The target was a DUF2853 domain-containing protein from a Verrucomicrobiales bacterium.

Target sequence: MSRLDDLMEQYISDLTEMGEPVDKKFLFAVVKACGPAIYRKDSSLVASSDPEELGRVKNNFLIGKLGLKDTEKVDAGLAEVAQKYSKPNKHRVVFYYLLARKFKKRAALMR

Starting nanobody, numbered sequentially: EVQLQASGGGLVQAGGSLRLSCAASGRTDDILRVAWFRQAPGKEREFVTAILWFVDVPSYTDSVKGRFTISRDNAKNTVYLEMNSLKPEDTAVYYCATKAHVYDSSLGRYVFQYYWGQGTQVTVSS

Backbone model:
């Protein structure tokens, strides 16, 4: 099986463990949005306890890709997802999936 | 539960072409990927090709690269295997399979498990 097949299984397992809906079509849209970074050890994960990392997620993904404005609601939602996804190894794809669902930006990634 | 129906097998001369179909029904939103396996007489079932269900991302075993093409038709919930430049070594029963994430009550957790369709015979004569 391909490396992507293995990663998809890991993403689905994490979402299922958290009791989250598993929208495979949307999950794949998030995979495409993350690009080849998903295959690199350091860039495939999110250090959600690192304020600089969360700042980059906010500015590049939430604001830049999803078109959200820099608001207290965005900051609160980012913190909420960071707390919810409590595994030691946090896949960037899963983190982004949870954020995009929280802010109801599924359609923005499905183009 | 996902049900799979493989079809399109037959007898063809070496160098010929054949198109197999795998129709999926039931809980098709549960499908992650569809794969083709084959089993020649006296041999173990082996991977041939797969495609991710929601995107056109195929993979192939080395012996079929350049000769076989996997594709899907979203409207028909069907995966196709176009086999060209067939060789006698391609003679086998071909199976389509899906991998689904299902709850296993005996283990108390979700597991990934293959679901198999009925096979279709492909015979390539020299």
């Amino acid at each position: 099986m391909s490396r992507l097949d293995d990663l998809m299984e890991q993403y689905i397992s994490d979402l299922t463990e958290m009791g989250e809906p598993v929208d495979k079509k949307f999950l794949f849209a998030v995979v495409k949005a993350c690009g080849p970074a998903i295959y690199r050890k350091d860039s495939s994960l999110v250090a959600s306890s690192d304020p600089e990392e969360l700042g980059r997620v906010k500015n590049n993904f939430l604001i830049g890709k999803l078109g959200l404005k820099d608001t207290e609601k965005v900051d609160a939602g980012l913190a909420e997802v960071a707390q919810k996804y409590s595994k030691p190894n946090k896949h960037r794809v899963v983190f982004y999936y949870l954020l995009a669902r929280k802010f109801k930006k599924r359609a923005a990634l499905m183009r | 539960e996902v049900q799979l129906q493989a079809s399109g097998g037959g007898l063809v001369q070496a160098g010929g072409s054949l198109r197999l179909s795998c129709a999926a029904s039931g809980r098709t939103d549960d499908i992650l990927r569809v794969a083709w396996f084959r089993q020649a007489p006296g041999k173990e079932r082996e991977f041939v090709t797969a495609i991710l269900w929601f995107v056109d991302v195929p993979s192939y075993t080395d012996s079929v690269k350049g000769r076989f093409t996997i594709s899907r038709d979203n409207a028909k919930n069907t995966v196709y295997l176009e086999m060209n430049s067939l060789k006698p070594e391609d003679t086998a029963v071909y199976y389509c399979a899906t991998k689904a994430h299902v709850y296993d009550s005996s283990l108390g957790r979700y597991v990934f498990q293959y679901y198999w369709g009925q096979g279709t015979q492909v015979t390539v004569s020299s």

All structures and binding outcomes were computational predictions, not measurements.

## Mutant 1

Leucine in place of Phe54 (CDR2), with glycine in place of Tyr110 (CDR3), reduced predicted affinity relative to the starting baseline. The aromatic rings had rested against target Lys24 and Lys25, and Thr16, respectively. The mutant could not be placed reliably, perhaps because both swaps removed packing surface.

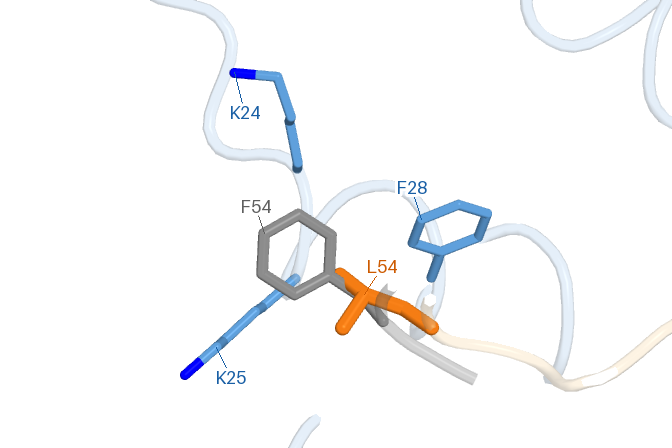
Leucine in place of Phe54 near target Lys24, Lys25 and Phe28, with the old side chain gray, the new orange and target residues blue. Throughout, dashed lines are the polar contacts of just the one model drawn; the text goes by what most predictions agree on, which may be fewer bonds.

## Mutant 2

With methionine in place of both Arg33 (CDR1) and Lys99 (CDR3), the binder was predicted to underperform the baseline. Arg33 had formed salt bridges with target Asp5 and Glu9, and Lys99 with Glu9. Neutral methionine could not replace these, and no dependable complex emerged.

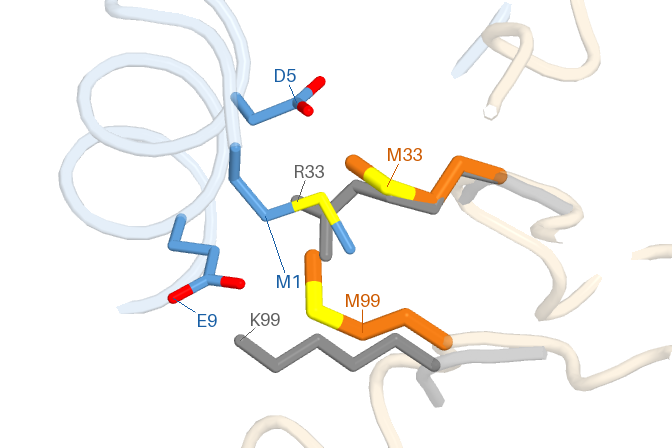
Methionines at 33 and 99, overlaid on the baseline pose, with target Met1, Asp5 and Glu9.

## Mutant 3

Histidine in place of Asp30 and arginine in place of Leu32, both in CDR1, impaired modelled binding. Asp30 had grazed target Lys24, while Leu32 lay against Met8 and Ile12. The mutant's pose was uncertain; a charge may have suited that hydrophobic patch poorly.

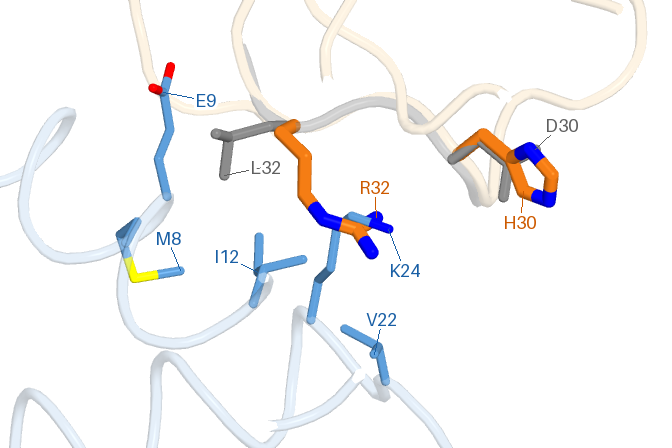
His30 and Arg32, overlaid on the baseline pose, with target Met8, Ile12 and Lys24.

## Mutant 4

The binder received tryptophan in place of Phe112 (CDR3). Predicted binding improved, and this became the baseline. The indole retained phenylalanine's packing against target Glu9 and Ile12 and added a hydrogen bond to Ser13. Elsewhere, binder Asp29 gained a backbone hydrogen bond to target Lys24, and binder Val57 reached target Phe28.

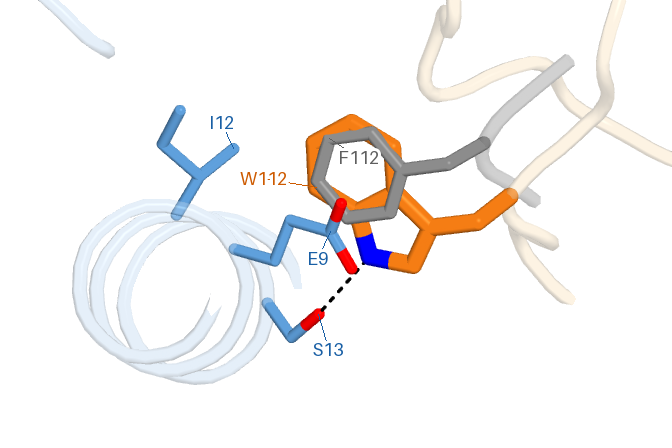
Tryptophan in place of Phe112, with target Glu9, Ile12 and Ser13.

## Mutant 5

Tyrosine in place of Trp112 left the baseline with a large predicted advantage. No reliable pose was obtained. Tyrosine's smaller ring and differently placed donor possibly could not combine packing on target Ile12 with bonding to Ser13.

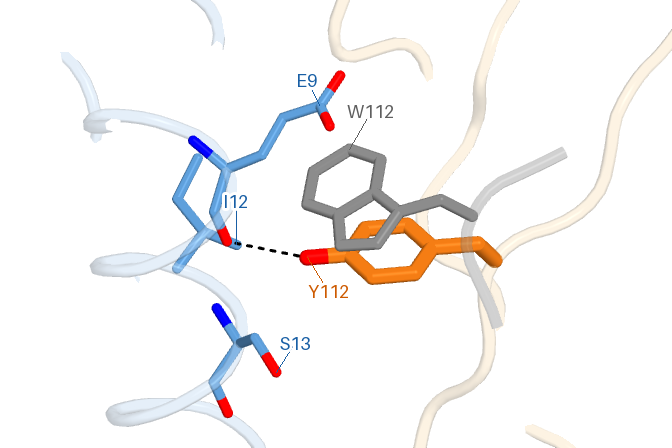
Tyrosine in place of Trp112, with target Glu9, Ile12 and Ser13.

## Mutant 6

Asparagine in place of Arg33 greatly enhanced predicted affinity and was carried forward. Arginine's salt bridges to target Asp5 and Glu9 gave way to a hydrogen bond with Asp5. A compact amide may have fitted better than a long cation, although the contacts alone did not explain so large a gain.

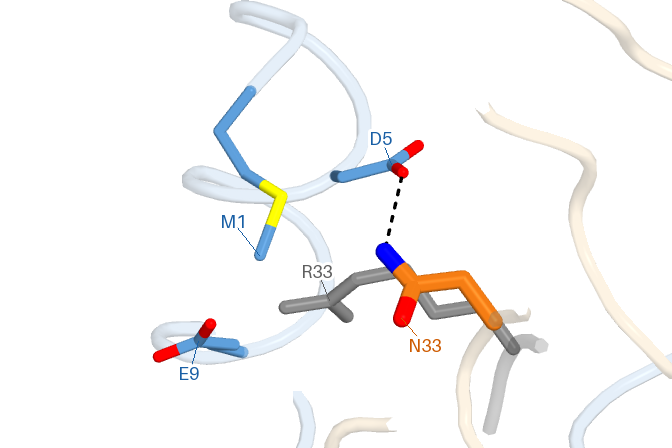
Asparagine in place of Arg33, with target Met1, Asp5 and Glu9.

## Mutant 7

With methionine in place of Phe54 and arginine in place of Ser59 (CDR2), the modelled binder fell far below the baseline. Phe54 had packed against target Met8 and Lys24, whereas methionine only brushed Lys25. Arg59 reached target Met1 and Ser2 and paired with Asp5, but binder Phe47 lost Met1. The new salt bridge apparently did not offset the lost packing.

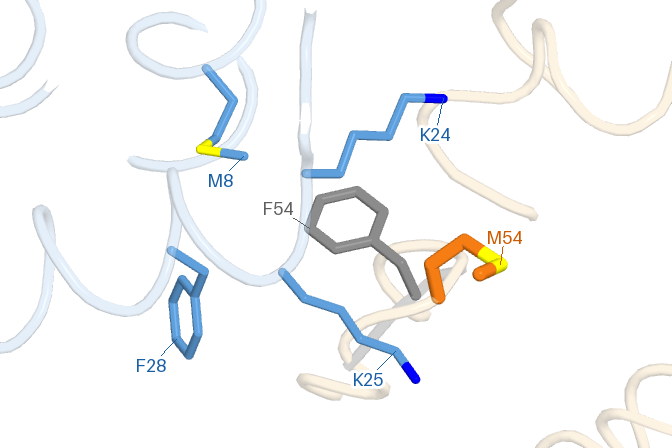
Methionine in place of Phe54, with target Met8, Lys24, Lys25 and Phe28.

## Mutant 8

Aspartate in place of Asn33 severely impaired predicted binding and left the pose unresolved. Although similar in size, the carboxylate could not donate asparagine's hydrogen bond to target Asp5 and probably repelled it.

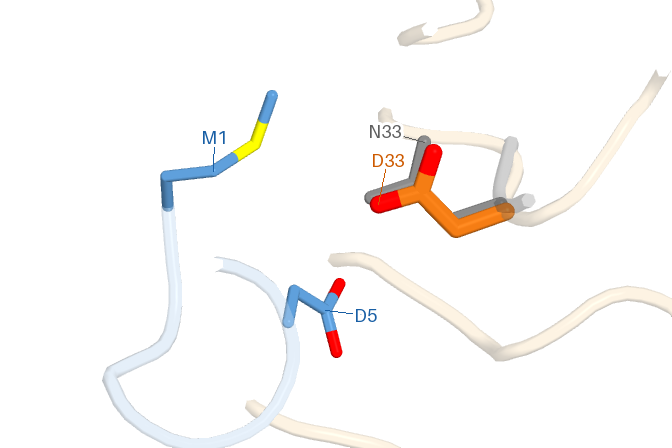
Aspartate in place of Asn33, overlaid on the baseline pose, with target Met1 and Asp5.

## Mutant 9

The swaps were glycine in place of Ala50 (CDR2) and arginine in place of Tyr110. Computed binding improved, and both entered the baseline. Glycine gave up alanine's marginal contact with target Asp5, while arginine packed against Thr16 as tyrosine had. These contacts did not account for the gain, and neither swap was tested alone.

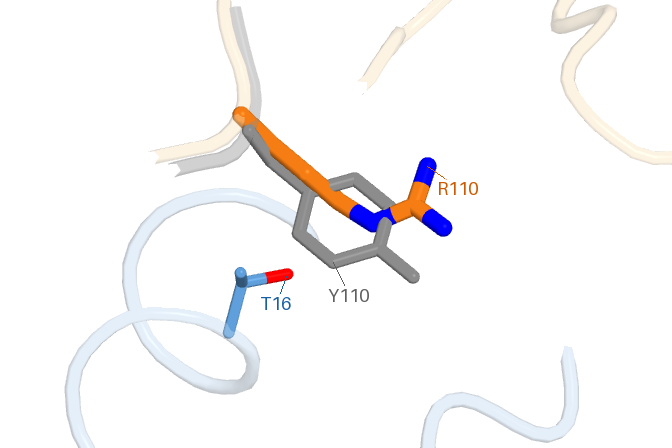
Arginine in place of Tyr110, with target Thr16.

## Mutant 10

For phenylalanine in place of Trp112, the predicted advantage lay with the baseline. This reversion preserved packing against target Glu9 and Ile12 but lost the Ser13 hydrogen bond, supporting a role for the indole NH.

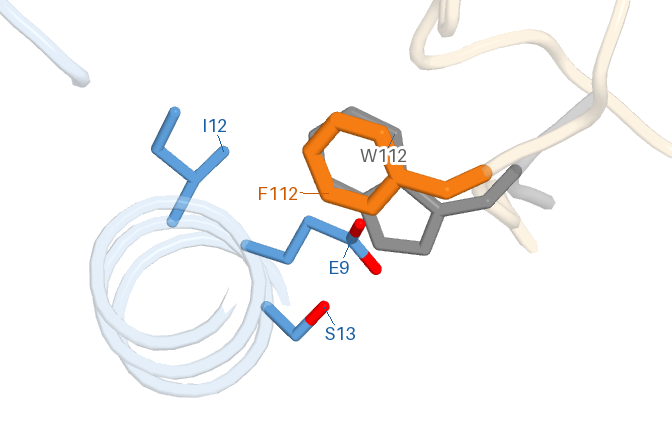
Phenylalanine in place of Trp112, with target Glu9, Ile12 and Ser13.

## Mutant 11

Serine in place of Asp30 sharply reduced predicted affinity. Both residues made only glancing contact with target Lys24, so direct contacts did not explain the drop. Aspartate may have supplied longer-range attraction or supported the shape of CDR1.

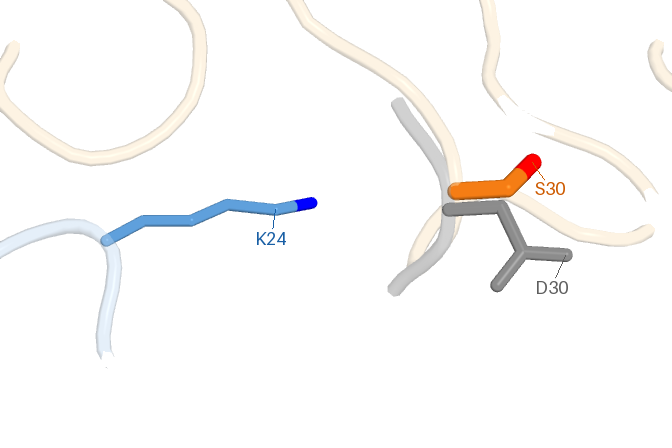
Serine in place of Asp30, with target Lys24.

## Mutant 12

With aspartate in place of Phe54, the binder was predicted to trail the baseline. Aspartate formed a salt bridge with target Lys24 but gave up the ring's packing against Met8 and Lys25. The ion pair seemed insufficient compensation for that nonpolar contact.

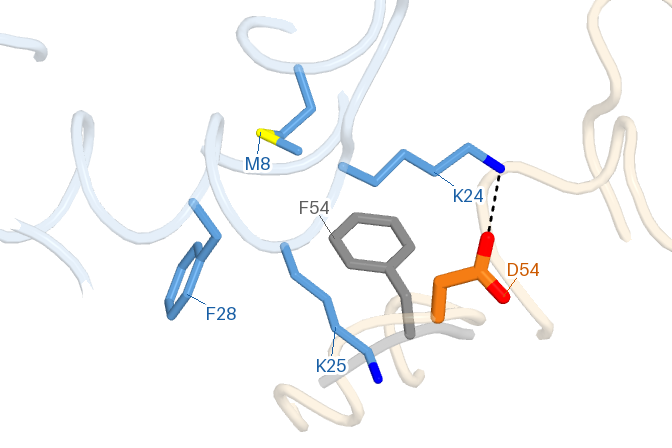
Aspartate in place of Phe54, with target Met8, Lys24, Lys25 and Phe28.

## Mutant 13

Histidine in place of Leu32 markedly impaired modelled binding. Leucine had lightly touched target Asp5, Met8, Glu9 and Ile12. Histidine hydrogen-bonded to Asp5 and packed against Met8, but binder Asp29 lost its backbone bond to target Lys24, suggesting that the ring disturbed CDR1.

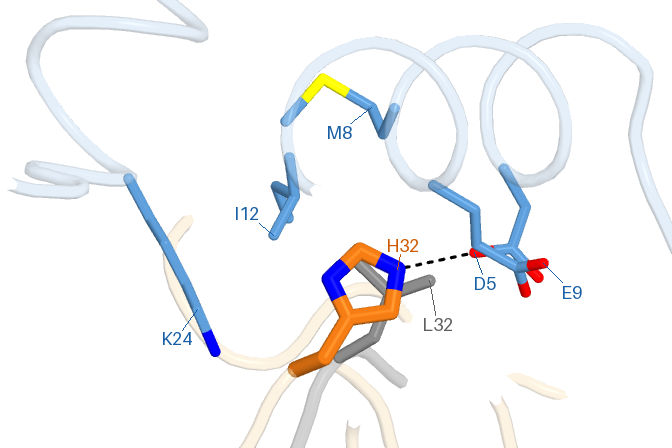
Histidine in place of Leu32, with target Asp5, Met8, Glu9, Ile12 and Lys24.

## Mutant 14

Aspartate in place of Phe54 was combined with tryptophan in place of Val55 (CDR2). Predicted binding improved, and the pair was retained. Valine had packed against target Phe28; tryptophan covered Met8, Lys24 and Phe28 and hydrogen-bonded to the Lys24 backbone. Binder Asp54 again paired with target Lys24. Because aspartate alone had been unfavorable, the gain was attributable to tryptophan in this pairing, plausibly because it restored the Met8 packing.

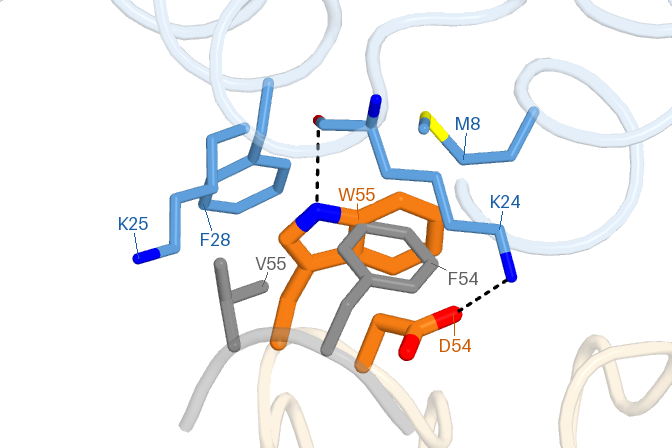
Trp55 and Asp54 in place of valine and phenylalanine, with target Met8, Lys24, Lys25 and Phe28.

## Mutant 15

Against lysine in place of Leu52 (CDR2) plus arginine in place of Lys99, the baseline held a wide predicted lead. Leu52 had rested on target Leu4 and Asp5, and Lys99 had paired with Glu9. The mutant gave no trustworthy pose, and either swap could have been responsible.

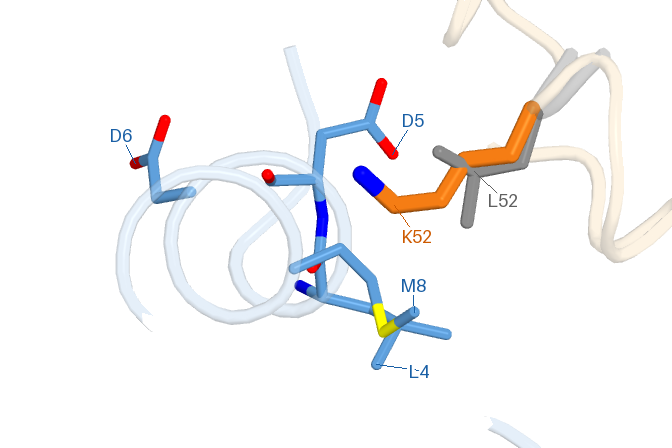
Lysine in place of Leu52, overlaid on the baseline pose, with target Leu4, Asp5, Asp6 and Met8.

## Mutant 16

Glutamate in place of Asp29 (CDR1) was essentially neutral for predicted affinity, and the baseline stood. The backbone hydrogen bond to target Lys24 persisted, consistent with a contact insensitive to side-chain length.

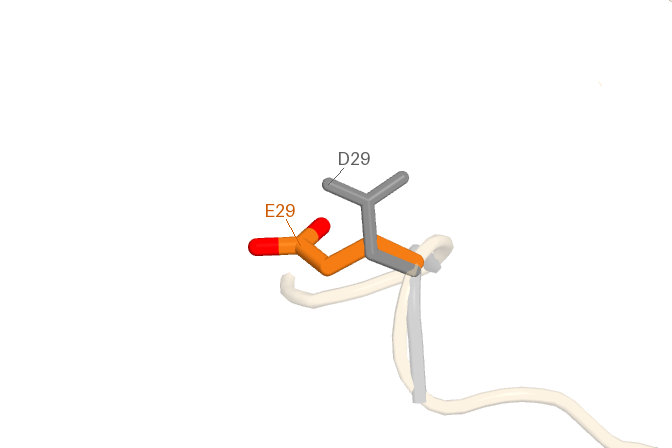
Glutamate in place of Asp29, with no target residue close enough to be drawn.

## Mutant 17

With proline in place of Ser59, the binder was predicted to fall well short of the baseline, and its placement was uncertain. Serine had only skimmed target Ser2, so proline's constrained backbone and missing NH more likely distorted the binder itself.

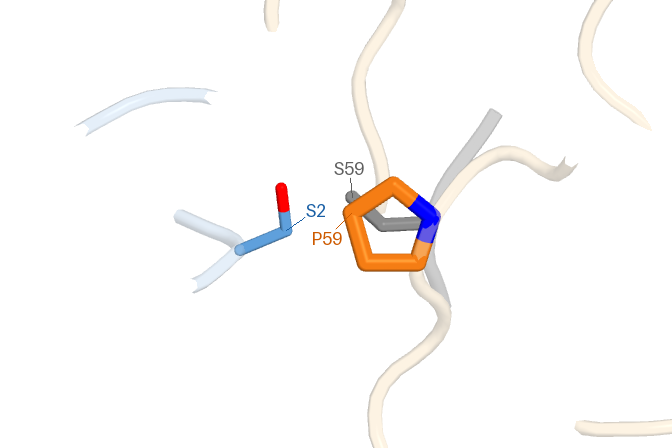
Proline in place of Ser59, overlaid on the baseline pose, with target Ser2.

## Mutant 18

Arginine in place of Lys99, this time alone, strongly impaired predicted binding. Lysine had packed against target Glu9 and paired with it; arginine packed against Asp5 and bridged Asp6 and Glu9. Binder Asn33 and Ala35 both lost target Met1, suggesting that the bulkier cation shifted the interface. This swap alone could have explained mutant 15, leaving the effect of lysine at 52 unknown.

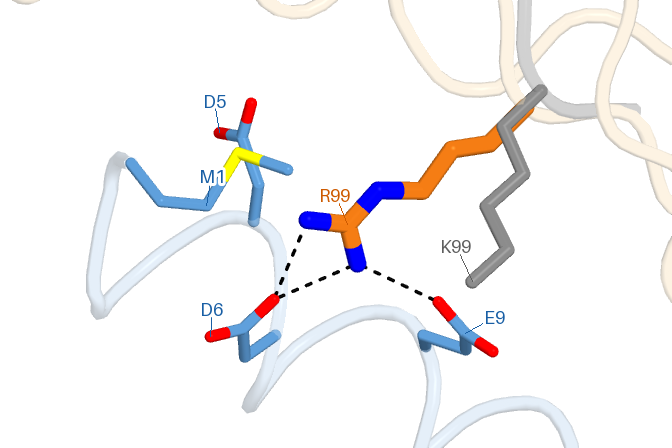
Arginine in place of Lys99, with target Met1, Asp5, Asp6 and Glu9.

## Final design and target preferences

Mutant 14 was the best design overall and was predicted to bind far better than the start. It carried Asn33, Gly50, Asp54, Trp55, Arg110 and Trp112.

Final sequence: EVQLQASGGGLVQAGGSLRLSCAASGRTDDILNVAWFRQAPGKEREFVTGILWDWDVPSYTDSVKGRFTISRDNAKNTVYLEMNSLKPEDTAVYYCATKAHVYDSSLGRRVWQYYWGQGTQVTVSS

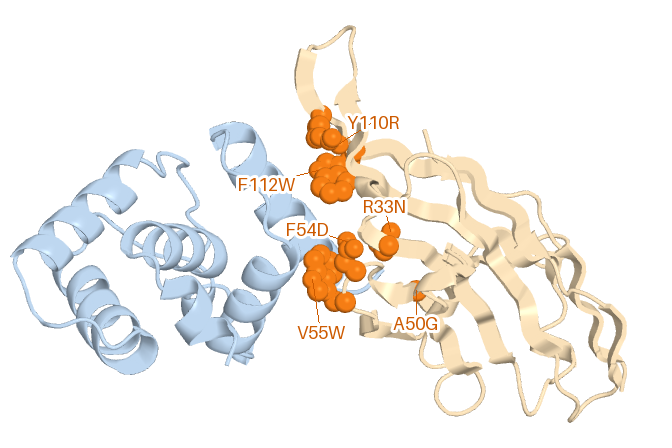
The final complex, with the target pale blue, the binder pale orange and side chains differing from the start as orange spheres.

The predictions favored tryptophans that both packed and hydrogen-bonded to the target's helices: binder Trp112 at Glu9, Ile12 and Ser13, and binder Trp55 at Met8, Lys24 and Phe28. Facing the target's acidic residues, they favored a compact neutral donor at binder position 33 for Asp5 and lysine at 99 for Glu9. Aspartate at 54 suited target Lys24 when Trp55 supplied the packing.

In the final model, binder Ala35 and framework Phe37 and Phe47 packed around target Met1, binder Leu52 and Val57 covered target Leu4 and Phe28, respectively, and binder His101 and Arg110 met target Thr16. Leu32 and Asp30 were best retained in CDR1, while position 29 accepted either acid.

The predictions disfavored smaller aromatics at 112, aspartate or arginine at 33, histidine at 32, serine at 30, proline at 59 and arginine at 99. Added salt bridges were generally a poor trade when they came at the cost of packing.